The site on this DUF493 family protein from a Bdellovibrionales bacterium posed a mixed chemical problem. Hydrophobic side chains (F13, I32, Y79, I89, L91) offered surface to bury, while a polar loop (S55, R56, N57) and exposed backbone groups would need hydrogen-bond partners if covered. All structures, and every gain, loss or lack of change in affinity described here, were estimated by computation and not measured.

Target sequence: MTKSRYTGDHSKFKSVLEAEYTWPADYMFKFIVPKDSVPKVEAMFPHHPISFRNSRNGNYISATITIRADSADLIIAIYEKASHIKGLIAL

Starting nanobody: QVQLVESGGGLVQSGDSLRLSCTASGRISDFILVGWYRQAPGKRRELVADIQKLGFITYADSVKGRFTISRDNTKDTVYLQMNSLKPEDTAVYYCNAKKGADVTDYWGKGTQVTVSS

In silico complex, binder last:
């Protein structure tokens, strides 16, 4: 399989975050992941509670995590790390 | 009921460019993921490129640097700009969209791309 994960330019997303938040702020991540990827999501957030919800599809799980973020750069770094999880969709 | 309609396929020569379009009958901004798959004869359907609602993009390694995915929410359309085409890119290209937390899949009927040497 020759598939890869690639994230685009973050400068526009960072501008949106800076316009909408004053740091530190609570930021809610919501990811849709294949069931097989749940351990990788758990490994990303070892010190935060994760709320999991099954999808009707049966092969996907919704994961919700709220983090007290000190900066937009932290949020972007988390999305970058998450992008390496196969099949992950960020909501 | 959502319909996805692909267009822009055809027969081209190696090195040429093509632009594929996928127009949704509903609002494309409502999908959590929209993108392109391709299937060559005798091969499995494979991801080419997709774009998430938040704008994160994935490309297959075989097309990185040559193909560009983009989305125009005002036209409910996703594009695949295919540059430097190779015979290996010959396939039926399918538009795919995923909707909702249940990840409901919608597929187009496909458009043929044939690249001659």
């Amino acid at each position: 399989m020759t598939k890869s994960r690639y994230t685009g330019d973050h400068s526009k997303f960072k501008s949106v975050l800076e316009a909408e938040y004053t740091w530190p702020a609570d930021y809610m991540f919501k990811f849709i992941v294949p069931k097989d990827s749940v351990p990788k999501v758990e490994a990303m957030f070892p010190h935060h509670p994760i709320s999991f919800r099954n999808s009707r599809n049966g092969n996907y799980i919704s994961a919700t995590i709220t983090i007290r973020a000190d900066s937009a750069d932290l949020i972007i770094a988390i999305y970058e790390k998450a992008s390496h999880i196969k099949g992950l969709i960020a909501l | 009921q959502v319909q996805l309609v692909e267009s822009g396929g055809g027969l081209v020569q190696s090195g040429d460019s093509l632009r594929l379009s996928c127009t949704a009958s509903g609002r494309i901004s409502d999908f959590i993921l929209v993108g392109w798959y391709r299937q060559a004869p005798g091969k499995r359907r494979e991801l080419v490129a997709d774009i998430q609602k938040l704008g994160f993009i994935t490309y297959a390694d075989s097309v990185k640097g040559r193909f560009t995915i983009s989305r125009d929410n005002t036209k409910d359309t996703v594009y695949l700009q295919m540059n430097s085409l190779k015979p290996e890119d010959t396939a039926v290209y399918y538009c795919n969209a995923k909707k909702g937390a249940d990840v409901t899949d919608y597929w187009g009927k496909g458009t043929q791309v044939t690249v001659s040497s």

Numbering is sequential along each chain, with no antibody scheme applied. Residues belong to the nanobody unless assigned to the target. Each mutant was compared with the parent sequence, the best design up to that point.

The first mutant carried Q52→L, F56→E and T58→W in CDR2. Q52 had hydrogen-bonded to the backbone of target L88 and A90, F56 had contacted target T7, F13, Y79 and A90, and T58 had touched target R5. Predicted affinity decreased sharply, and no reliable pose emerged. Leucine cannot make glutamine's side-chain hydrogen bonds, and glutamate probably suited the hydrophobic patch poorly.

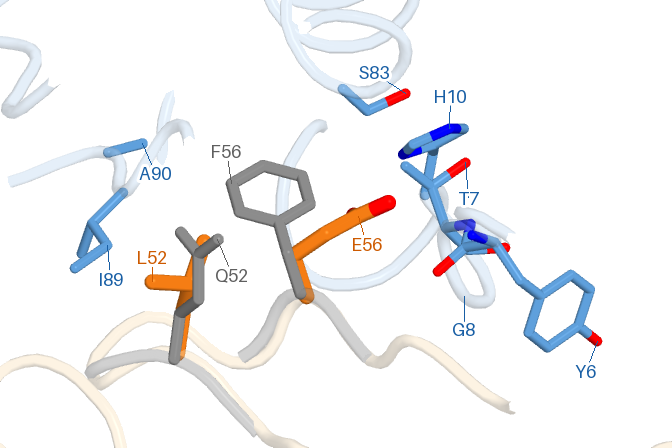
F56→E and Q52→L near target Y6, H10, I89 and A90, with old side chains gray, new ones orange and target residues blue. Dashes in these pictures mark polar contacts in a single prediction; the text goes by what most predictions agree on, which may be fewer bonds.

I57→R and Y59→I altered a residue that grazed target Y6 and T7 and another that hydrogen-bonded through its backbone to target S4 and touched target Y6. Predicted affinity was essentially unchanged, and the parent sequence stayed. Both new residues only brushed the target's N-terminal segment, suggesting that the lost contacts contributed little.

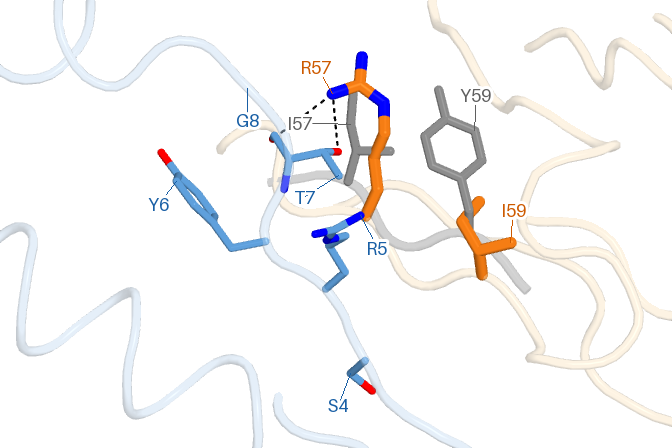
I57→R and Y59→I beside target residues S4 to G8.

I28→L changed a CDR1 residue with no steady contact, while D102→G, in CDR3, removed a salt bridge and a hydrogen bond to target R56. A decrease in predicted affinity followed. L28 also stayed clear, G102 scarcely reached the loop, and V103 lost its packing against target Y60. The missing carboxylate was the likelier cause.

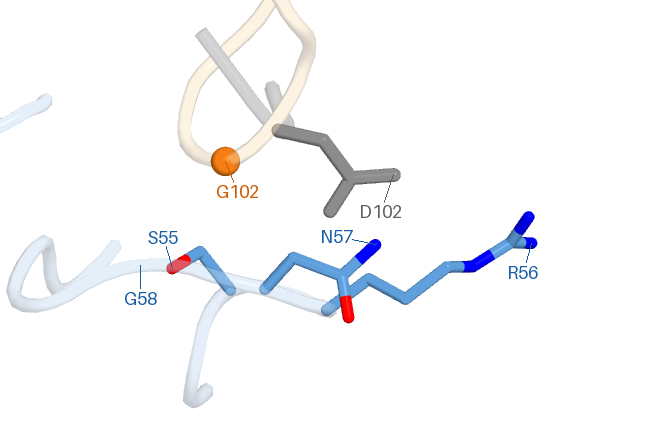
D102→G beside target S55, R56, N57 and G58.

T58→S was paired with A101→L. The threonine had touched target R5, and the alanine had grazed target I32, R53 and S55. Predicted affinity increased, and this mutant became the parent sequence. In a shifted pose, S58 made no steady contact, L101 lay against target I32, and D102 gained hydrogen bonds to target S55 and the N57 backbone. Leucine may have steadied CDR3, although neither mutation was tested alone.

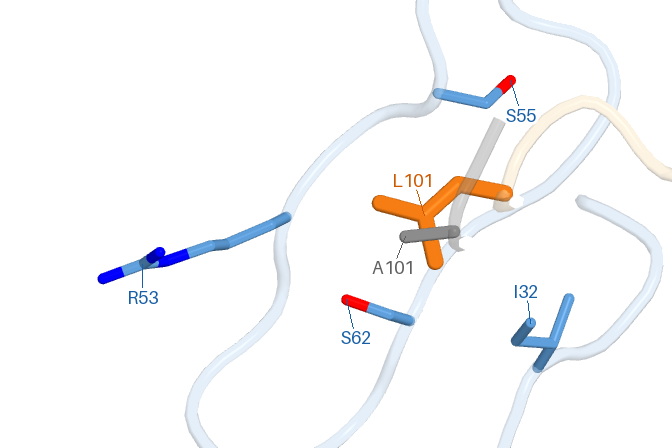
A101→L among target I32, R53, S55 and S62.

I32→L and L101→G replaced residues that contacted target I89 and L91, and target I32, respectively. The mutant was set aside because predicted affinity decreased. L32 reached target I32 and L91 but lost I89, G101 only skimmed target S55, and D102 lost its bond to that serine. Glycine may have left the loop too flexible.

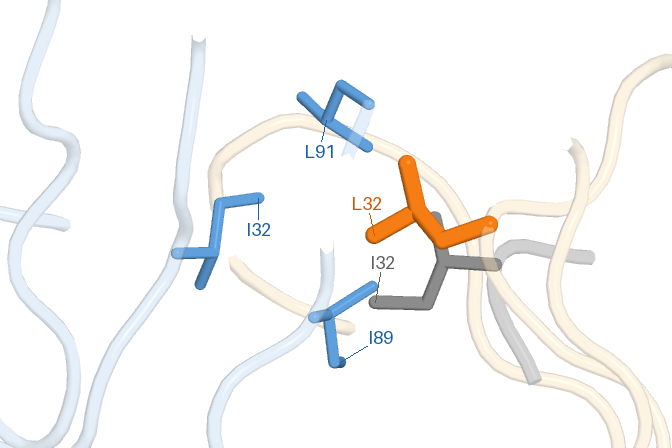
I32→L in the nanobody, facing target I32, I89 and L91.

L54→F, F56→R and S58→M came next. L54 and F56 had shared target Y79 and A90, while S58 had no steady partner. There was a large decrease in predicted affinity. The pose shifted, with F54 against target R5, R56 hydrogen-bonded to target S83, and M58 unengaged. Loss of the shared hydrophobic packing was the probable cost.

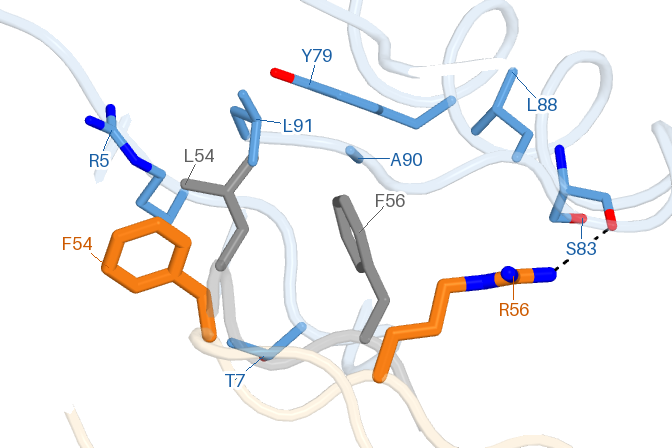
F56→R and L54→F near target R5, Y79, S83 and A90.

In CDR1, I32→V, L33→A and V34→T were combined. I32 had contacted target I89 and L91, L33 had touched target I89, and V34 had no steady contact. Predicted affinity increased, and all three mutations entered the parent sequence. V32 kept both partners and added target I32, whereas A33 and T34 made no steady contact. F56 gained target H10 and V103 gained target I89, so the smaller residues may together have allowed closer seating.

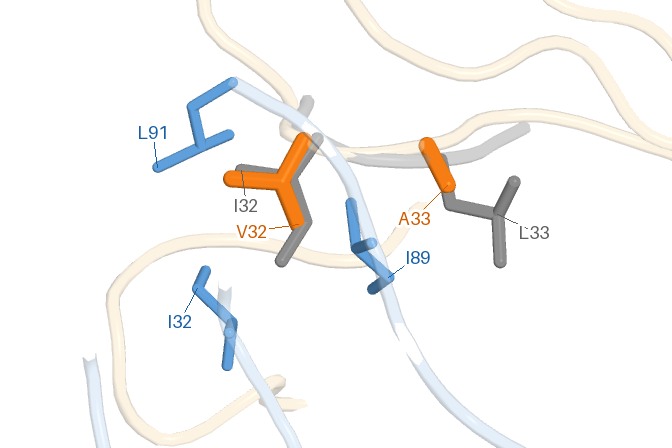
Nanobody mutations I32→V and L33→A beside target I32, I89 and L91.

Another mutant carried V32→L, L54→Y and I57→L. V32 had contacted target I32, I89 and L91, L54 had met target Y79, A90 and L91, and I57 had formed a backbone hydrogen bond with target T7. Predicted affinity decreased steeply. In a shifted pose, L32 retained only target I89, Y54 moved to target K3, R5 and L91, and L57 lost the bond. The larger residues at 32 and 54 may have displaced the binder.

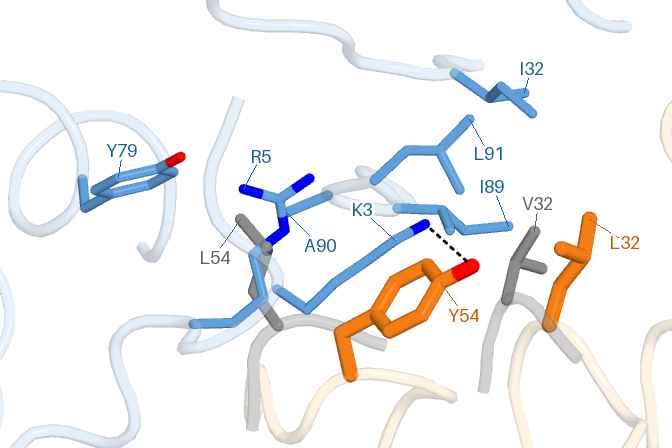
L54→Y and V32→L near target R5, I32, Y79, I89 and L91.

Q52→L, L54→Y and Y59→Q were then combined. In the parent sequence, Q52 hydrogen-bonded to target Y6 as well as the L88 and A90 backbone, L54 lay against target Y79, and Y59 touched target T7. The decrease in predicted affinity was large, with no dependable pose. Lost hydrogen bonds and crowding at 54 were both plausible causes.

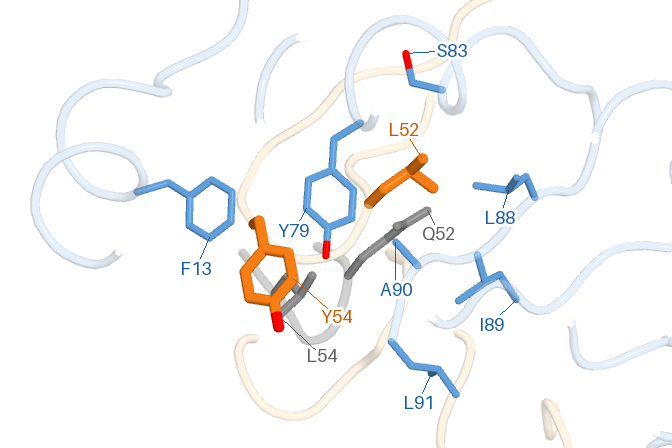
L54→Y and Q52→L near target Y79, L88, A90 and L91.

S58→Y enlarged a residue that grazed target R5 and Y6, and D102→N neutralized one that hydrogen-bonded to target S55 and the R56 and N57 backbone. Predicted affinity decreased greatly. Y58 found no steady partner, N102 barely met the loop, and Q52 lost target Y6. The loop may prefer a charged acceptor, though the bulky tyrosine could also have disturbed CDR2.

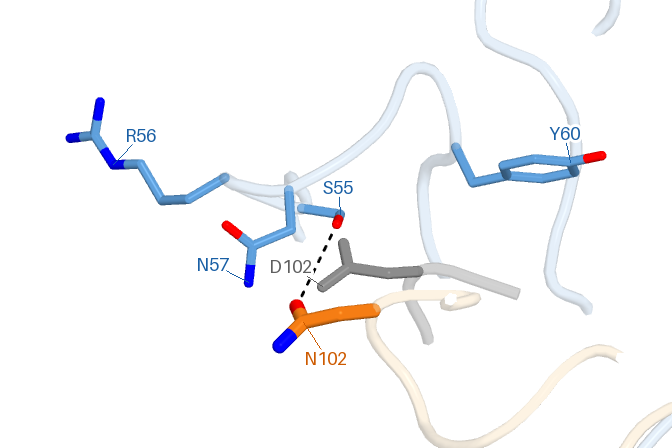
D102→N beside target S55, R56, N57 and Y60.

L54→Y, G100→E and D102→E changed the leucine against target Y79, a glycine grazing target I32, and the aspartate bound to the target's S55–N57 loop. This mutant showed a large decrease in predicted affinity and could not be placed with confidence. E102 kept the charge but may have been too long, although either other mutation could have been responsible.

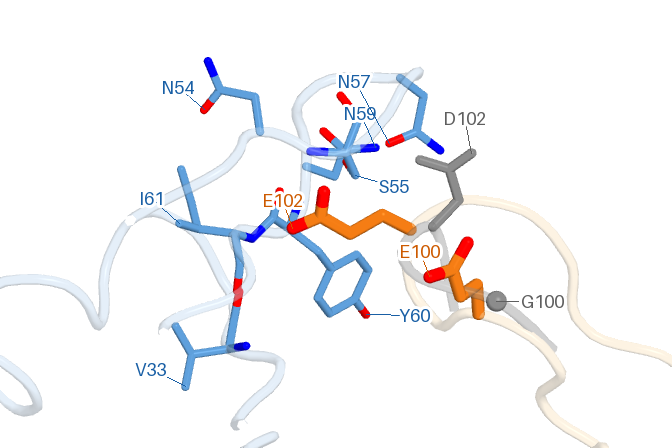
D102→E and G100→E near target N54, S55, N57 and Y60.

V32→I, Q52→T and D102→G affected the contacts with target I32, I89 and L91, the L88 and A90 backbone, and the S55–N57 loop, respectively. Predicted affinity decreased sharply, and no credible pose was found. Isoleucine had been accommodated at 32 earlier, so weakening both polar anchors was the more likely explanation.

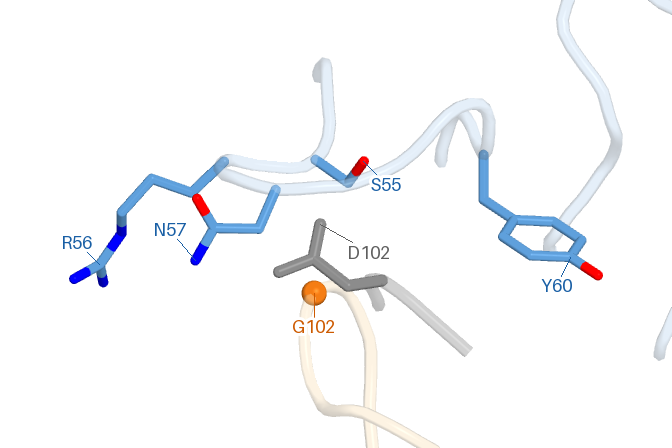
D102→G next to target S55, R56, N57 and Y60.

F56→L, Y59→S and L101→W were made together. F56 had contacted target Y6, H10, F13, Y79 and A90, Y59 had touched target T7, and L101 had met target I32 and S62. A large decrease in predicted affinity resulted. L56 kept only target Y6 and Y79, and S59 formed a backbone bond with target R5. W101 spread onto target R53, N54 and S55, while D102 lost its bonds to target S55 and N57. The extra bulk apparently did not compensate for these losses.

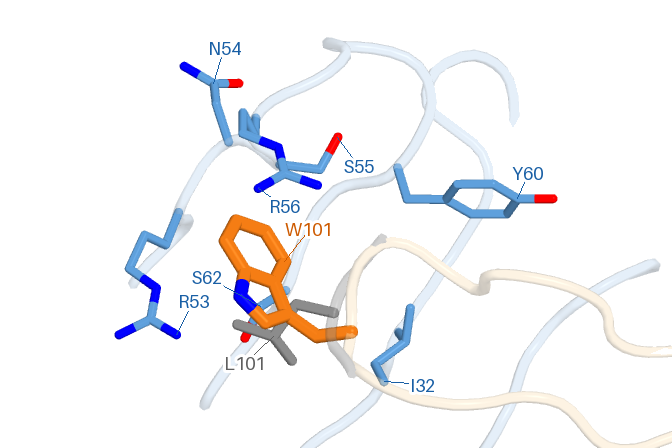
L101→W among target I32, R53, N54, S55 and S62.

Q52→T shortened the residue bonded to target Y6, L88 and A90. Alongside it, S58→T and L101→A restored starting residues where serine had grazed target R5 and leucine had contacted target I32 and S62. Predicted affinity decreased. In a different pose, T52 touched target A90 and L91 without hydrogen bonding, T58 met target R5, and the A101 backbone bonded to target K30. Threonine was probably too short to replace glutamine.

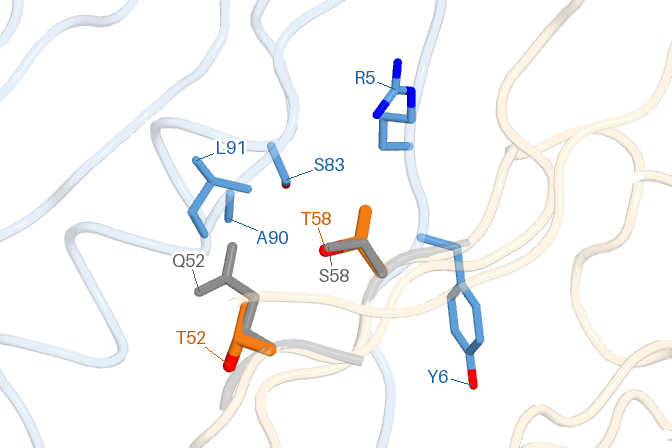
Q52→T and S58→T near target R5, Y6, A90 and L91.

F56→Y added a hydroxyl to the ring against target F13 and Y79, while L101→T shortened the side chain against target I32 and S62. Predicted affinity decreased strongly, leaving no trustworthy pose. Both mutations put polar groups at largely hydrophobic contacts, which may have carried a desolvation cost.

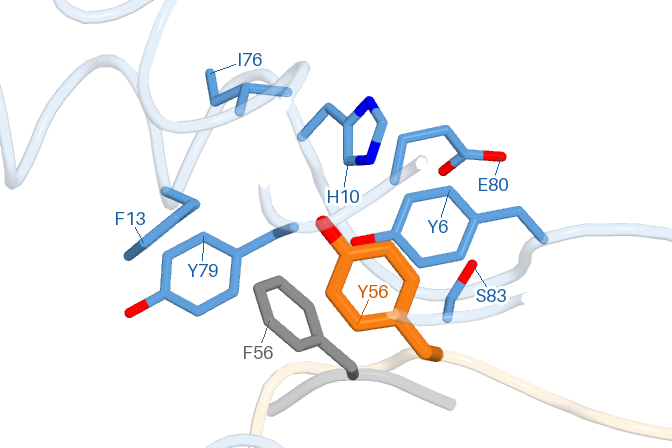
F56→Y near target Y6, H10, F13 and Y79.

I57→P, Y59→G and L101→K replaced the two residues engaging target T7 and the leucine against target I32. Here predicted affinity decreased greatly, and the pose was uncertain. Proline lacks a backbone NH and, with glycine nearby, may have distorted CDR2, while lysine brought charge to a nonpolar contact.

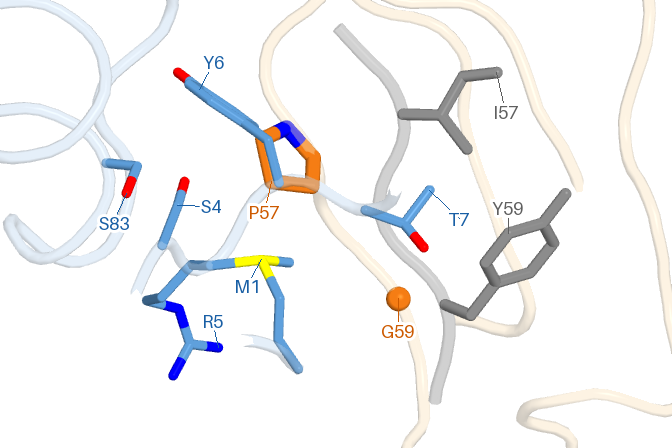
I57→P and Y59→G beside target S4, R5, Y6 and T7.

F56→Y was also paired with I57→F, changing the ring against target F13 and Y79 and its neighbor, backbone-bonded to target T7. The result was a large decrease in predicted affinity, without a reliable pose. Position 57 had accepted arginine in an earlier background, which cast more suspicion on the hydroxyl without isolating it.

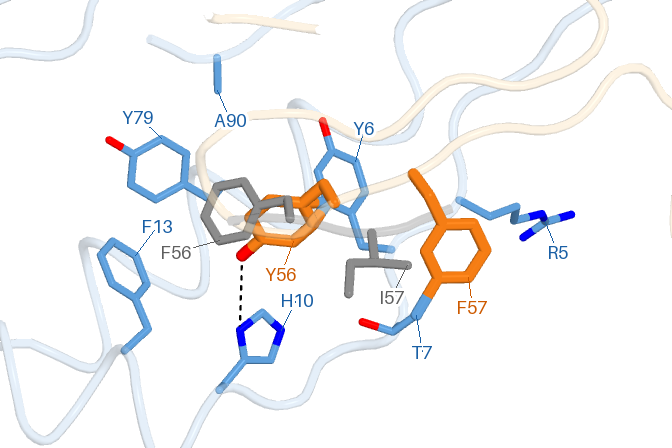
F56→Y and I57→F near target T7, H10, F13 and Y79.

Q52→W, L54→F and D102→E enlarged the residues engaging the target's L88 and A90 backbone, Y79, and S55–N57 loop, respectively. Predicted affinity decreased sharply, and no convincing pose emerged. Crowding was plausible, but no contacts were available to confirm it.

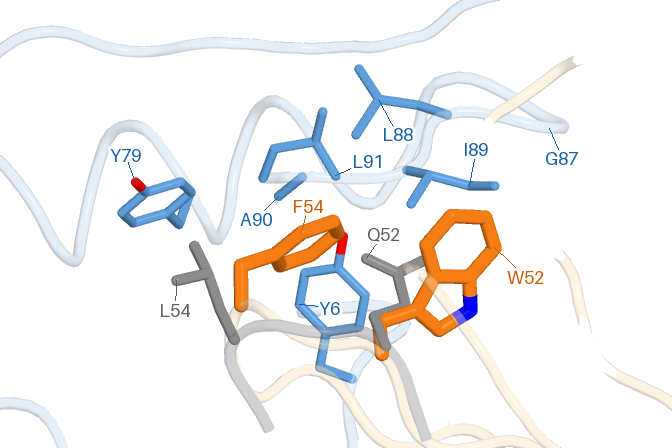
L54→F and Q52→W near target Y6, Y79, I89 and L91.

The best design overall carried I32→V, L33→A, V34→T, T58→S and A101→L. Its predicted affinity was far higher than that of the starting nanobody, and its interface was modelled with moderate confidence.

Final nanobody: QVQLVESGGGLVQSGDSLRLSCTASGRISDFVATGWYRQAPGKRRELVADIQKLGFISYADSVKGRFTISRDNTKDTVYLQMNSLKPEDTAVYYCNAKKGLDVTDYWGKGTQVTVSS

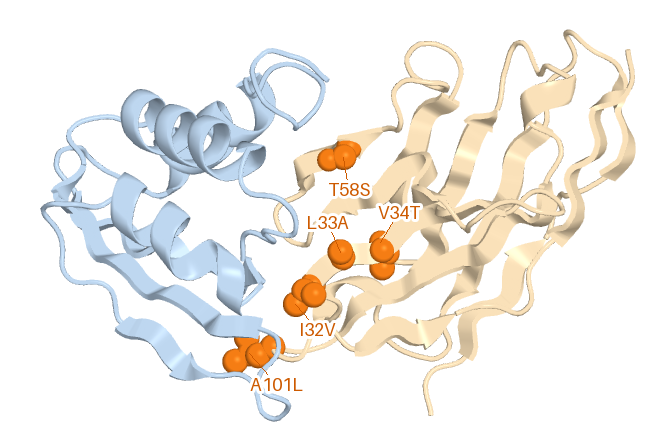
The final complex, with the target pale blue, the nanobody pale orange and side chains that differ from the start shown as orange spheres.

Because mutations always came in groups, the preferences at single positions remained inferences. The predictions favored two polar anchors: glutamine at 52, reaching target Y6 and the L88 and A90 backbone, and aspartate at 102, bonded to the target's S55–N57 loop. They also favored closely fitted hydrophobic side chains: leucine at 54 and phenylalanine at 56 against target Y79 and A90, valine at 32 against target I32, I89 and L91, and leucine at 101 against target I32 and S62. V103 added packing on target Y60 and I89, and small residues suited 33 and 58. Mutants that replaced either anchor, placed an aromatic ring at 54, or introduced polarity or charge at 56 or 101 all had lower predicted affinity.